Mutating a minibinder against holo-[acyl-carrier-protein] synthase

Target, holo-[acyl-carrier-protein] synthase: MNPDFCTGAGNLDLRVGTDIQSVAEVEDALREHRAGYLGRIFTDHEVDCAGGADASATVLAPGLARRFAAKEATLKVLRPTELVPRWRDIEVVRHAGGWVGLALTGAAEELAQAQQLKTFSLSISHSAGFAVATVVATRLMEIGPT

Starting binder: GFLSEEDEKEREKLIKKFKKLAKKLEKALEKKERKKIKKLIKQLKKVKKAMRKYDPKFSDDIYLYILDIKFRYRDII

Predicted complex (target, then binder):
């Protein structure tokens, strides 16, 4: 059962997703399948944030592993059934102050809207060869039937 | 590049094996047969590796297919 928080305007629900990604697996993918791997999974902005399109696999892998984990964690929040987002529909965006957030497009945006998922918060980190991402989204349940 | 006649035959054998394994994987995913799914993914990785010699672009496509499957069916795999 999914208990909802009740506020003055409606019920608040939270969804949490987490994922752990091996940095070495990303590095191996970059060494073997670079162009296809980068183009299918990451936006140009994400690659630039991780070190740039010309950087070595070793340089790119930690930042891309964190972003890969973020996309996976986001998918766990979206809980797709038939409509499945493309990898690039879930973009990690770095803001001027250095923190990261999510920009959802395409099927990811459609899934979020259909489920009334509003605020997506992201935290990413990396240590000891693994990247971790945690995504939290809020859902405000509608008050009464319409 | 241009493949020899013998290499082209091997490439075609690998394509047929990929298609057969992919169909089996789709059915195993529908039935949520976790052990069979893992075995089929391992077999697909072997085809990917063997294909690299004959058609590197198709080898990349096999890799990306596996990656997309793992993304879509994370709850099962």
């Amino acid at each position: 059962m999914n208990p909802d928080f009740c506020t003055g305007a409606g019920n608040l629900d939270l969804r949490v997703g987490t994922d752990i990604q091996s940095v070495a697996e990303v590095e191996d993918a970059l060494r073997e399948h670079r162009a296809g791997y980068l183009g299918r999974i990451f936006t140009d902005h994400e690659v630039d944030c991780a070190g740039g399109a010309d950087a070595s696999a070793t340089v790119l892998a930690p930042g891309l592993a964190r972003r890969f984990a973020a996309k996976e964690a986001t998918l766990k929040v979206l809980r797709p059934t038939e409509l499945v987002p493309r990898w690039r529909d879930i973009e990690v965006v770095r803001h001027a102050g250095g923190w990261v957030g999510l920009a959802l497009t395409g099927a990811a945006e459609e899934l979020a809207q259909a489920q009334q998922l509003k605020t997506f918060s992201l935290s990413i980190s990396h240590s000891a060869g693994f990247a971790v991402a945690t995504v939290v989204a809020t859902r405000l349940m509608e008050i009464g039937p319409t | 590049g241009f493949l020899s006649e013998e290499d082209e035959k091997e490439r075609e054998k690998l394509i047929k094996k990929f298609k057969k394994l992919a169909k089996k994987l789709e059915k195993a995913l529908e039935k949520k047969e976790r052990k069979k799914i893992k075995k089929l993914i391992k077999q697909l990785k072997k085809v990917k590796k063997a294909m690299r010699k004959y058609d590197p672009k198709f080898s990349d496509d096999i890799y990306l297919y596996i990656l997309d499957i793992k993304f879509r069916y994370r709850d099962i795999i």

All structures and outcomes here are computed predictions, untested by experiment.

1. How does the starting binder, the first parent, respond to L to T at position 64 in helix 3? Result: The mutant underperforms in silico. L64 rests against target G36 and R40, whereas the mutant cannot be placed reliably. The smaller, polar threonine probably covers that patch less well.

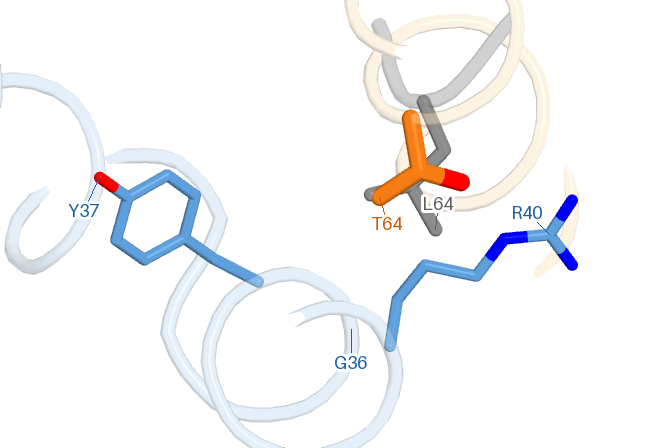
L to T at position 64, with the old side chain gray, the new one orange, and target G36, Y37 and R40 blue. The close-ups each come from a single predicted structure, whose polar contacts are dashed; only those that persist from model to model count as bonds in the text.

2. What follows from R to Q at position 52 in helix 2, with L to P at 67 and F to A at 71 in helix 3? Result: This mutant greatly underperforms in silico and has no dependable pose. In the parent, R52 pairs with target E32, while L67 and F71 share target W87. Proline may break the helix, but its effect is not isolated.

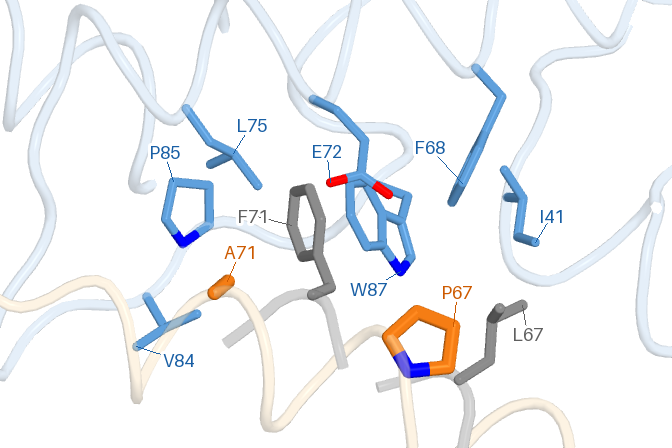
L to P at position 67 and F to A at 71, near target F68, L75 and W87.

3. What about R to W at position 52 with L to N at 67? Result: The pair falls far below the parent in silico, with no trustworthy placement. Parent L67 sits among target Y37, I41, F68 and W87, a hydrophobic patch that probably suits asparagine poorly. Losing the salt bridge to target E32 could also matter.

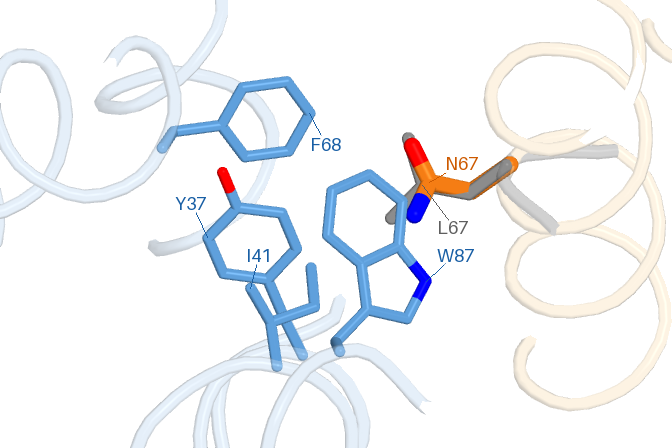
L to N at position 67, overlaid on the parent's pose, with target Y37, I41, F68 and W87.

4. How does K to L at position 48 in helix 2 fare with Y to T at 63 in helix 3? Result: It underperforms badly in silico, and its pose is uncertain. Parent K48 forms a salt bridge with target E32, and Y63 lies against target A29, H33 and Y37. Either the lost charge or the smaller side chain at 63 could be responsible.

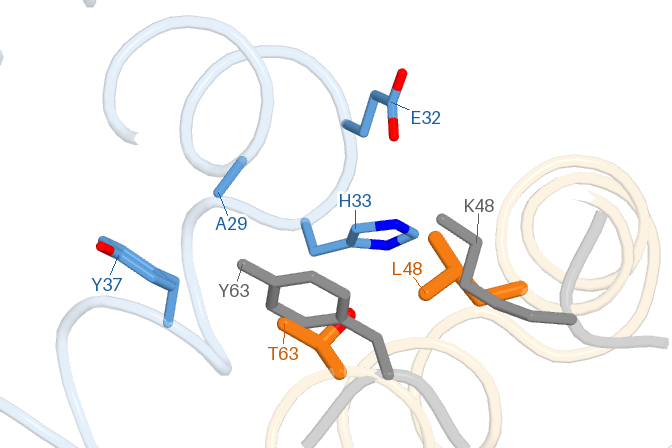
K to L at position 48 and Y to T at 63, with target A29, E32, H33 and Y37.

5. What does F to R at position 71 do? Result: The mutant outperforms in silico and becomes the parent. F71 touched target E72, L75 and W87. Arginine keeps the latter two and hydrogen-bonds to the backbone of target P85, so a long stem with a polar tip seems to suit this loop. The salt bridge to target R40 also passes from binder D68 to D61.

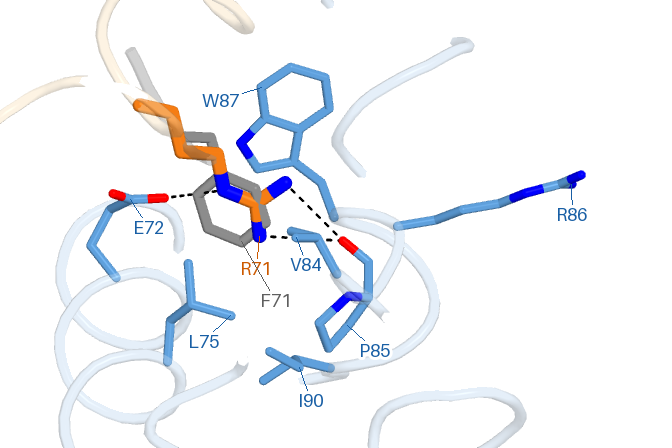
F to R at position 71, with target L75, P85 and W87.

6. And Y to R at position 63? Result: In silico, it underperforms by a wide margin. No reliable pose remains, suggesting that the patch formed by target A29, H33 and Y37 prefers an uncharged, hydrophobic partner.

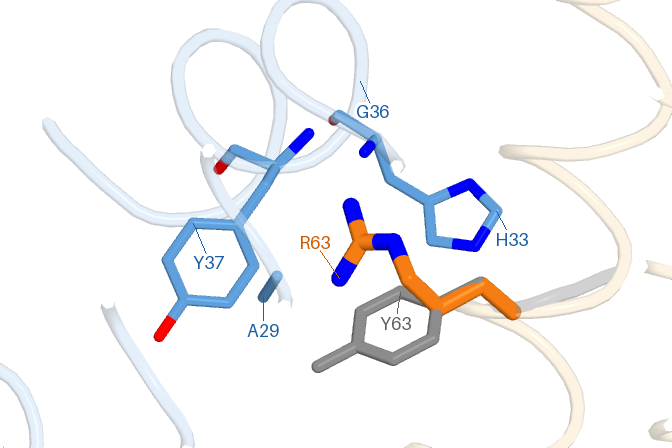
Y to R at position 63, overlaid on the parent's pose, with target A29, H33 and Y37.

7. What comes of combining R to A at position 52, Y to L at 63 and L to V at 67? Result: The combination greatly underperforms in silico and cannot be placed with confidence. Parent L67 reaches target F68 and W87, which the shorter valine may miss. The other mutations, facing target E32 and H33, prevent a firm attribution.

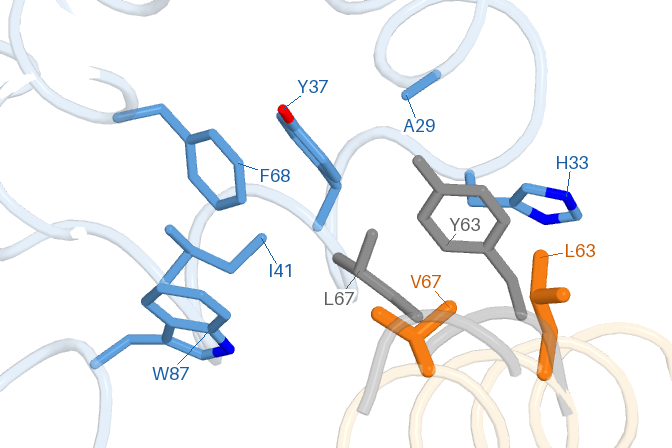
Y to L at position 63 and L to V at 67, with target H33, Y37, F68 and W87.

8. How do D to E at position 60 in helix 3, L to F at 64, and R to Y at 74 in the terminal loop fare together? Result: They outperform the parent in silico, and all are carried forward. Where R74 only grazed target K76, tyrosine lies against target L75, K76, R79 and P80 and hydrogen-bonds to the P80 backbone. F64 trades target I41 for Y37, and E60 still touches target H33 but loses its hydrogen bonds. Binder K45 also gains a salt bridge to target E25. This mutant alone cannot apportion the credit.

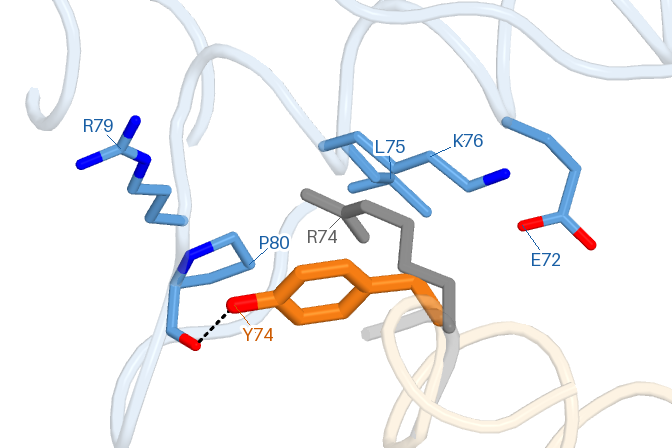
R to Y at position 74, with the old binder overlaid on the new pose, near target L75, K76, R79 and P80.

9. Does R to V at position 52 change anything? Result: The mutant roughly ties in silico, so the parent stays. Valine gives up arginine's contact with target E32, while binder F64 picks up target I41. The arginine appears dispensable.

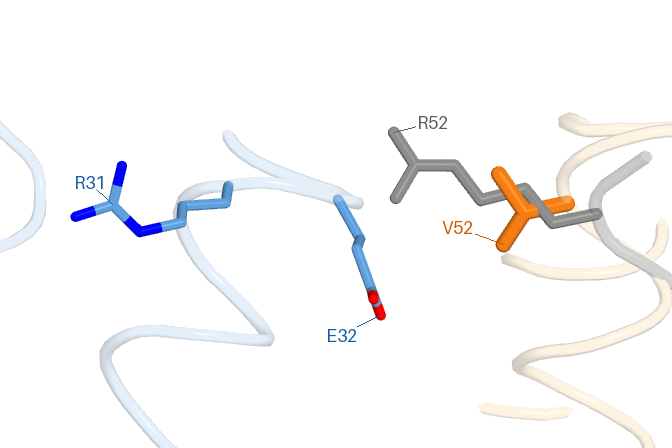
R to V at position 52, with target R31 and E32.

10. What happens with the reversal, Y to R at position 74? Result: It underperforms sharply in silico. Arginine retains target L75 and K76 but loses R79 and P80, including the backbone hydrogen bond. Binder R71 also loses its bond to the target V84 backbone. This supports tyrosine as an important contributor to mutant 8.

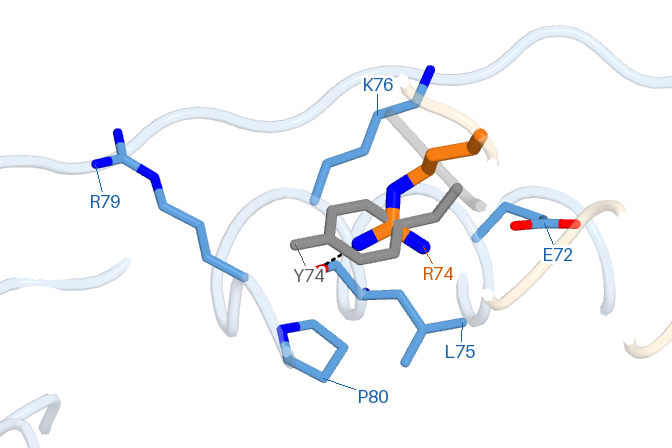
Y to R at position 74, with target L75, K76, R79 and P80.

11. What is the effect of I to T at position 77, the binder's last residue? Result: Performance in silico is about level, and the mutation is not kept. Isoleucine has no stable contact, whereas threonine hydrogen-bonds to target D19, E72 and K76. Losing the bond from Y74 to target P80 and the bridge from K45 to target E25 may offset these gains.

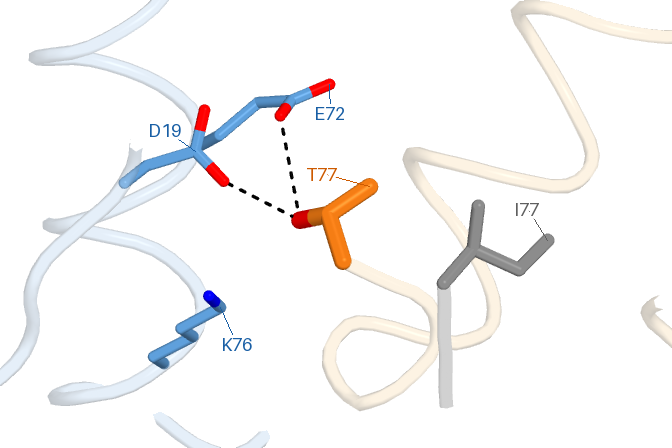
I to T at position 77, with target D19, E72 and K76.

12. How does R to M at position 71 fare with Y to H at 74? Result: The mutant underperforms in silico. Methionine lies against target L75, V84, P85 and W87, and histidine keeps tyrosine's neighbors, but both positions lose their hydrogen bonds to the target backbone. Packing alone apparently cannot replace them, although neither mutation is tested singly.

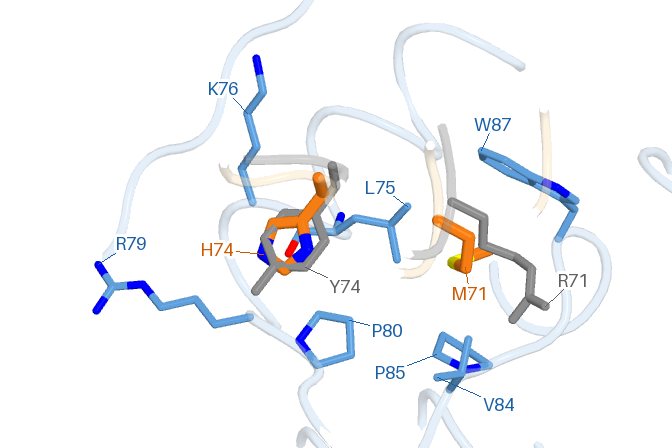
R to M at position 71 and Y to H at 74, with target P80, V84, P85 and W87.

13. What about E to R at position 60 with L to Y at 67? Result: This pair heavily underperforms in silico, leaving no credible pose. Tyrosine may crowd the space where L67 meets target I41 and F68, and the charge reversal beside target H33 may contribute.

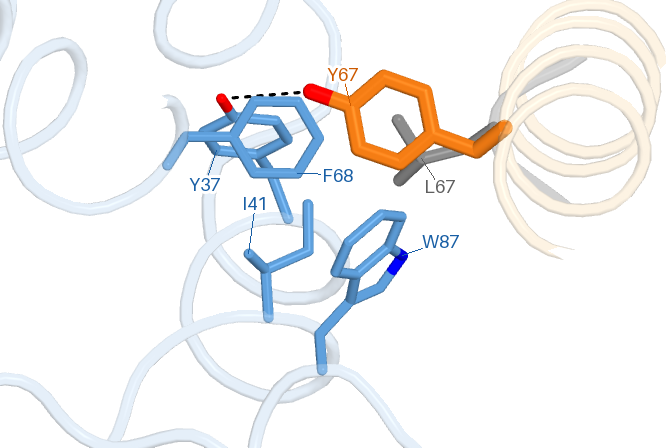
L to Y at position 67, with target Y37, I41, F68 and W87.

14. What does Y to L at position 63 do on its own? Result: It outperforms in silico, giving a new parent. Leucine keeps target H33 while losing A29 and Y37. Meanwhile, binder S59 gains a hydrogen bond to target H33, and K70 a salt bridge to target E25. The smaller hydrophobic residue may let the helix settle differently, and now seems an unlikely cause of mutant 7's decline.

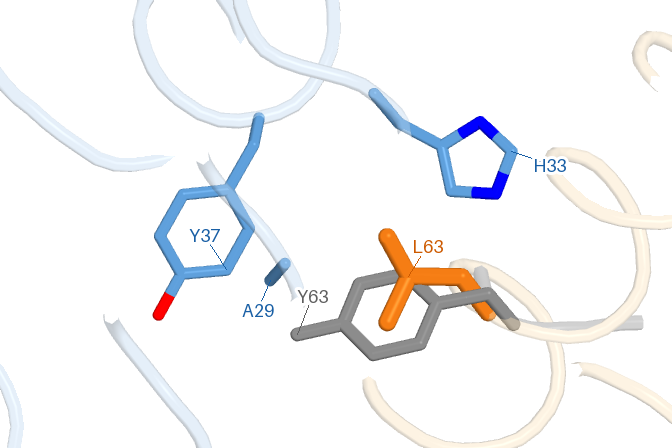
Y to L at position 63, with target A29, H33 and Y37.

15. How does Y to L at position 74 compare? Result: The mutant trails the parent by far in silico. Like arginine, leucine touches target L75 and K76 but misses R79 and P80, and binder R71 again loses its bond to target V84. Tyrosine's ring and hydroxyl probably help seat both residues against this target loop.

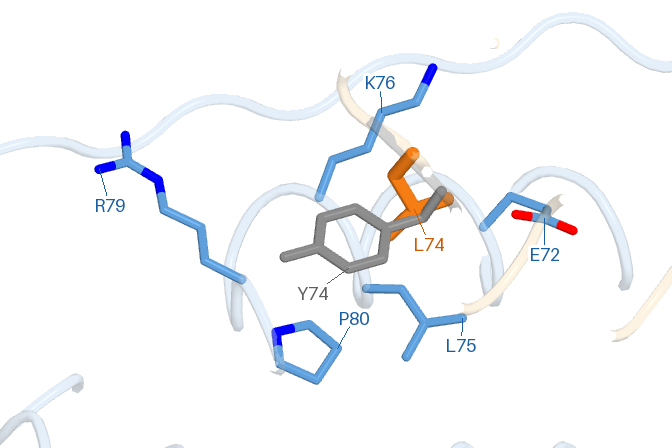
Y to L at position 74, with target L75, K76, R79 and P80.

16. What follows from L to P at position 67 alone? Result: It severely underperforms in silico. L67 contacts target Y37 and F68, while the mutant has no convincing placement. Proline lacks the backbone NH that a helix needs, so it probably distorts helix 3 as well as removing that packing.

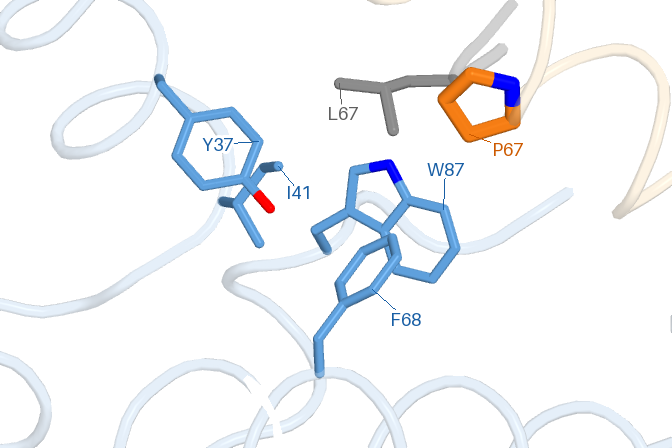
L to P at position 67, with target Y37, I41, F68 and W87.

17. What happens with K to L at position 45 in helix 2? Result: The mutant outperforms the parent in silico and replaces it. The salt bridge to target E25 gives way to simple packing. Binder K49 now pairs with target D28, L63 reaches target A29, and E60 gains a backbone hydrogen bond with target H33. The benefit may come from these neighboring adjustments.

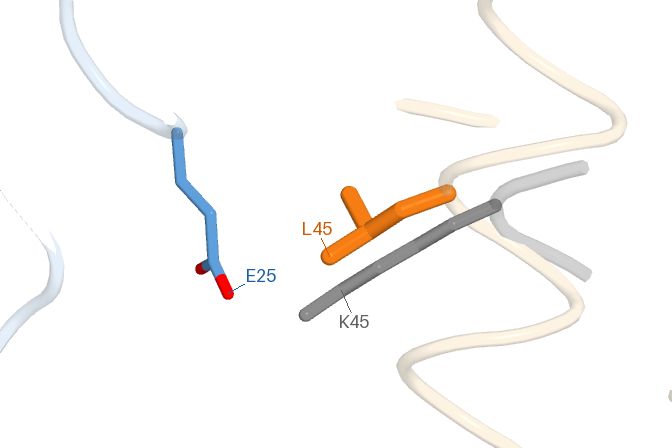
K to L at position 45, with target E25.

18. How does R to V at position 52 fare alongside D to E at 68 in helix 3? Result: The pair outperforms in silico, and both mutations are kept. Valine touches target E32 as arginine did, and neither residue at 68 makes a lasting target contact, so the contacts do not explain the gain. Valine alone was neutral, but in an earlier parent.

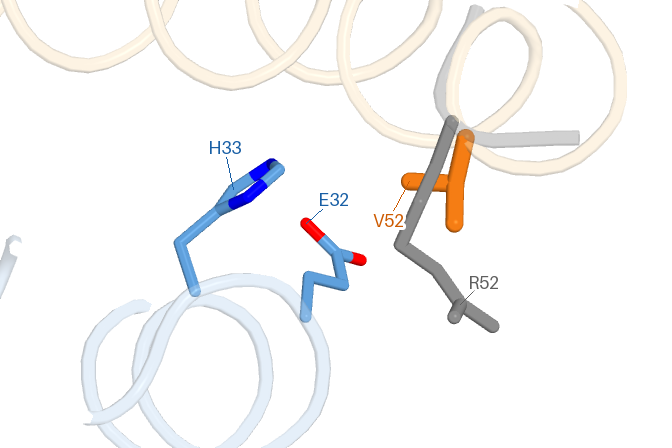
R to V at position 52, with target E32 and H33.

Mutant 18 is the best design overall and far outperforms the start in silico. It carries the new residues L45, V52, E60, L63, F64, E68, R71 and Y74.

Final binder: GFLSEEDEKEREKLIKKFKKLAKKLEKALEKKERKKIKKLIKQLLKVKKAMVKYDPKFSEDILFYILEIKRRYYDII

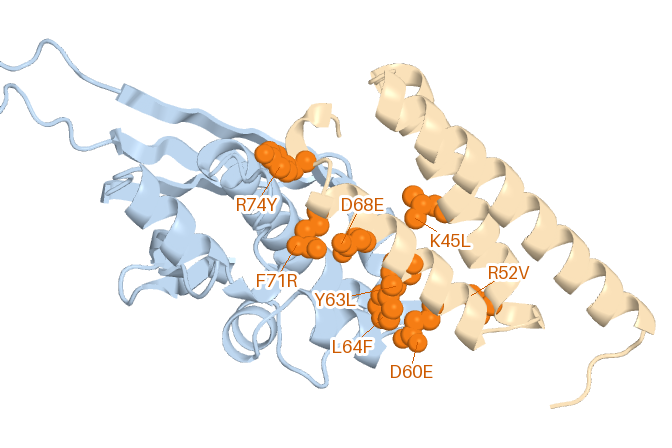
The final complex, with the target pale blue, the binder pale orange, and side chains that differ from the start as orange spheres.

The predictions favor a hydrophobic face on binder helix 3: L63 against target A29, H33 and Y37, a large nonpolar residue at 64 over target G36 and R40, and L67 among target Y37, I41 and F68. Further along, they favor side chains that both pack and hydrogen-bond to the target's loop backbone, with R71 reaching target V84 and P85, and Y74 reaching target P80. Around this core, binder K48, K49 and K70 pair with target E32, D28 and E25, respectively, and binder S59 and E60 meet target H33. Leucine is preferred to lysine at 45, and 52 accepts valine.

The predictions disfavor binders with proline at 67, arginine at 63, threonine at 64, or arginine or leucine at 74. Every other replacement of L67 also fares poorly, though each is tested only alongside other mutations.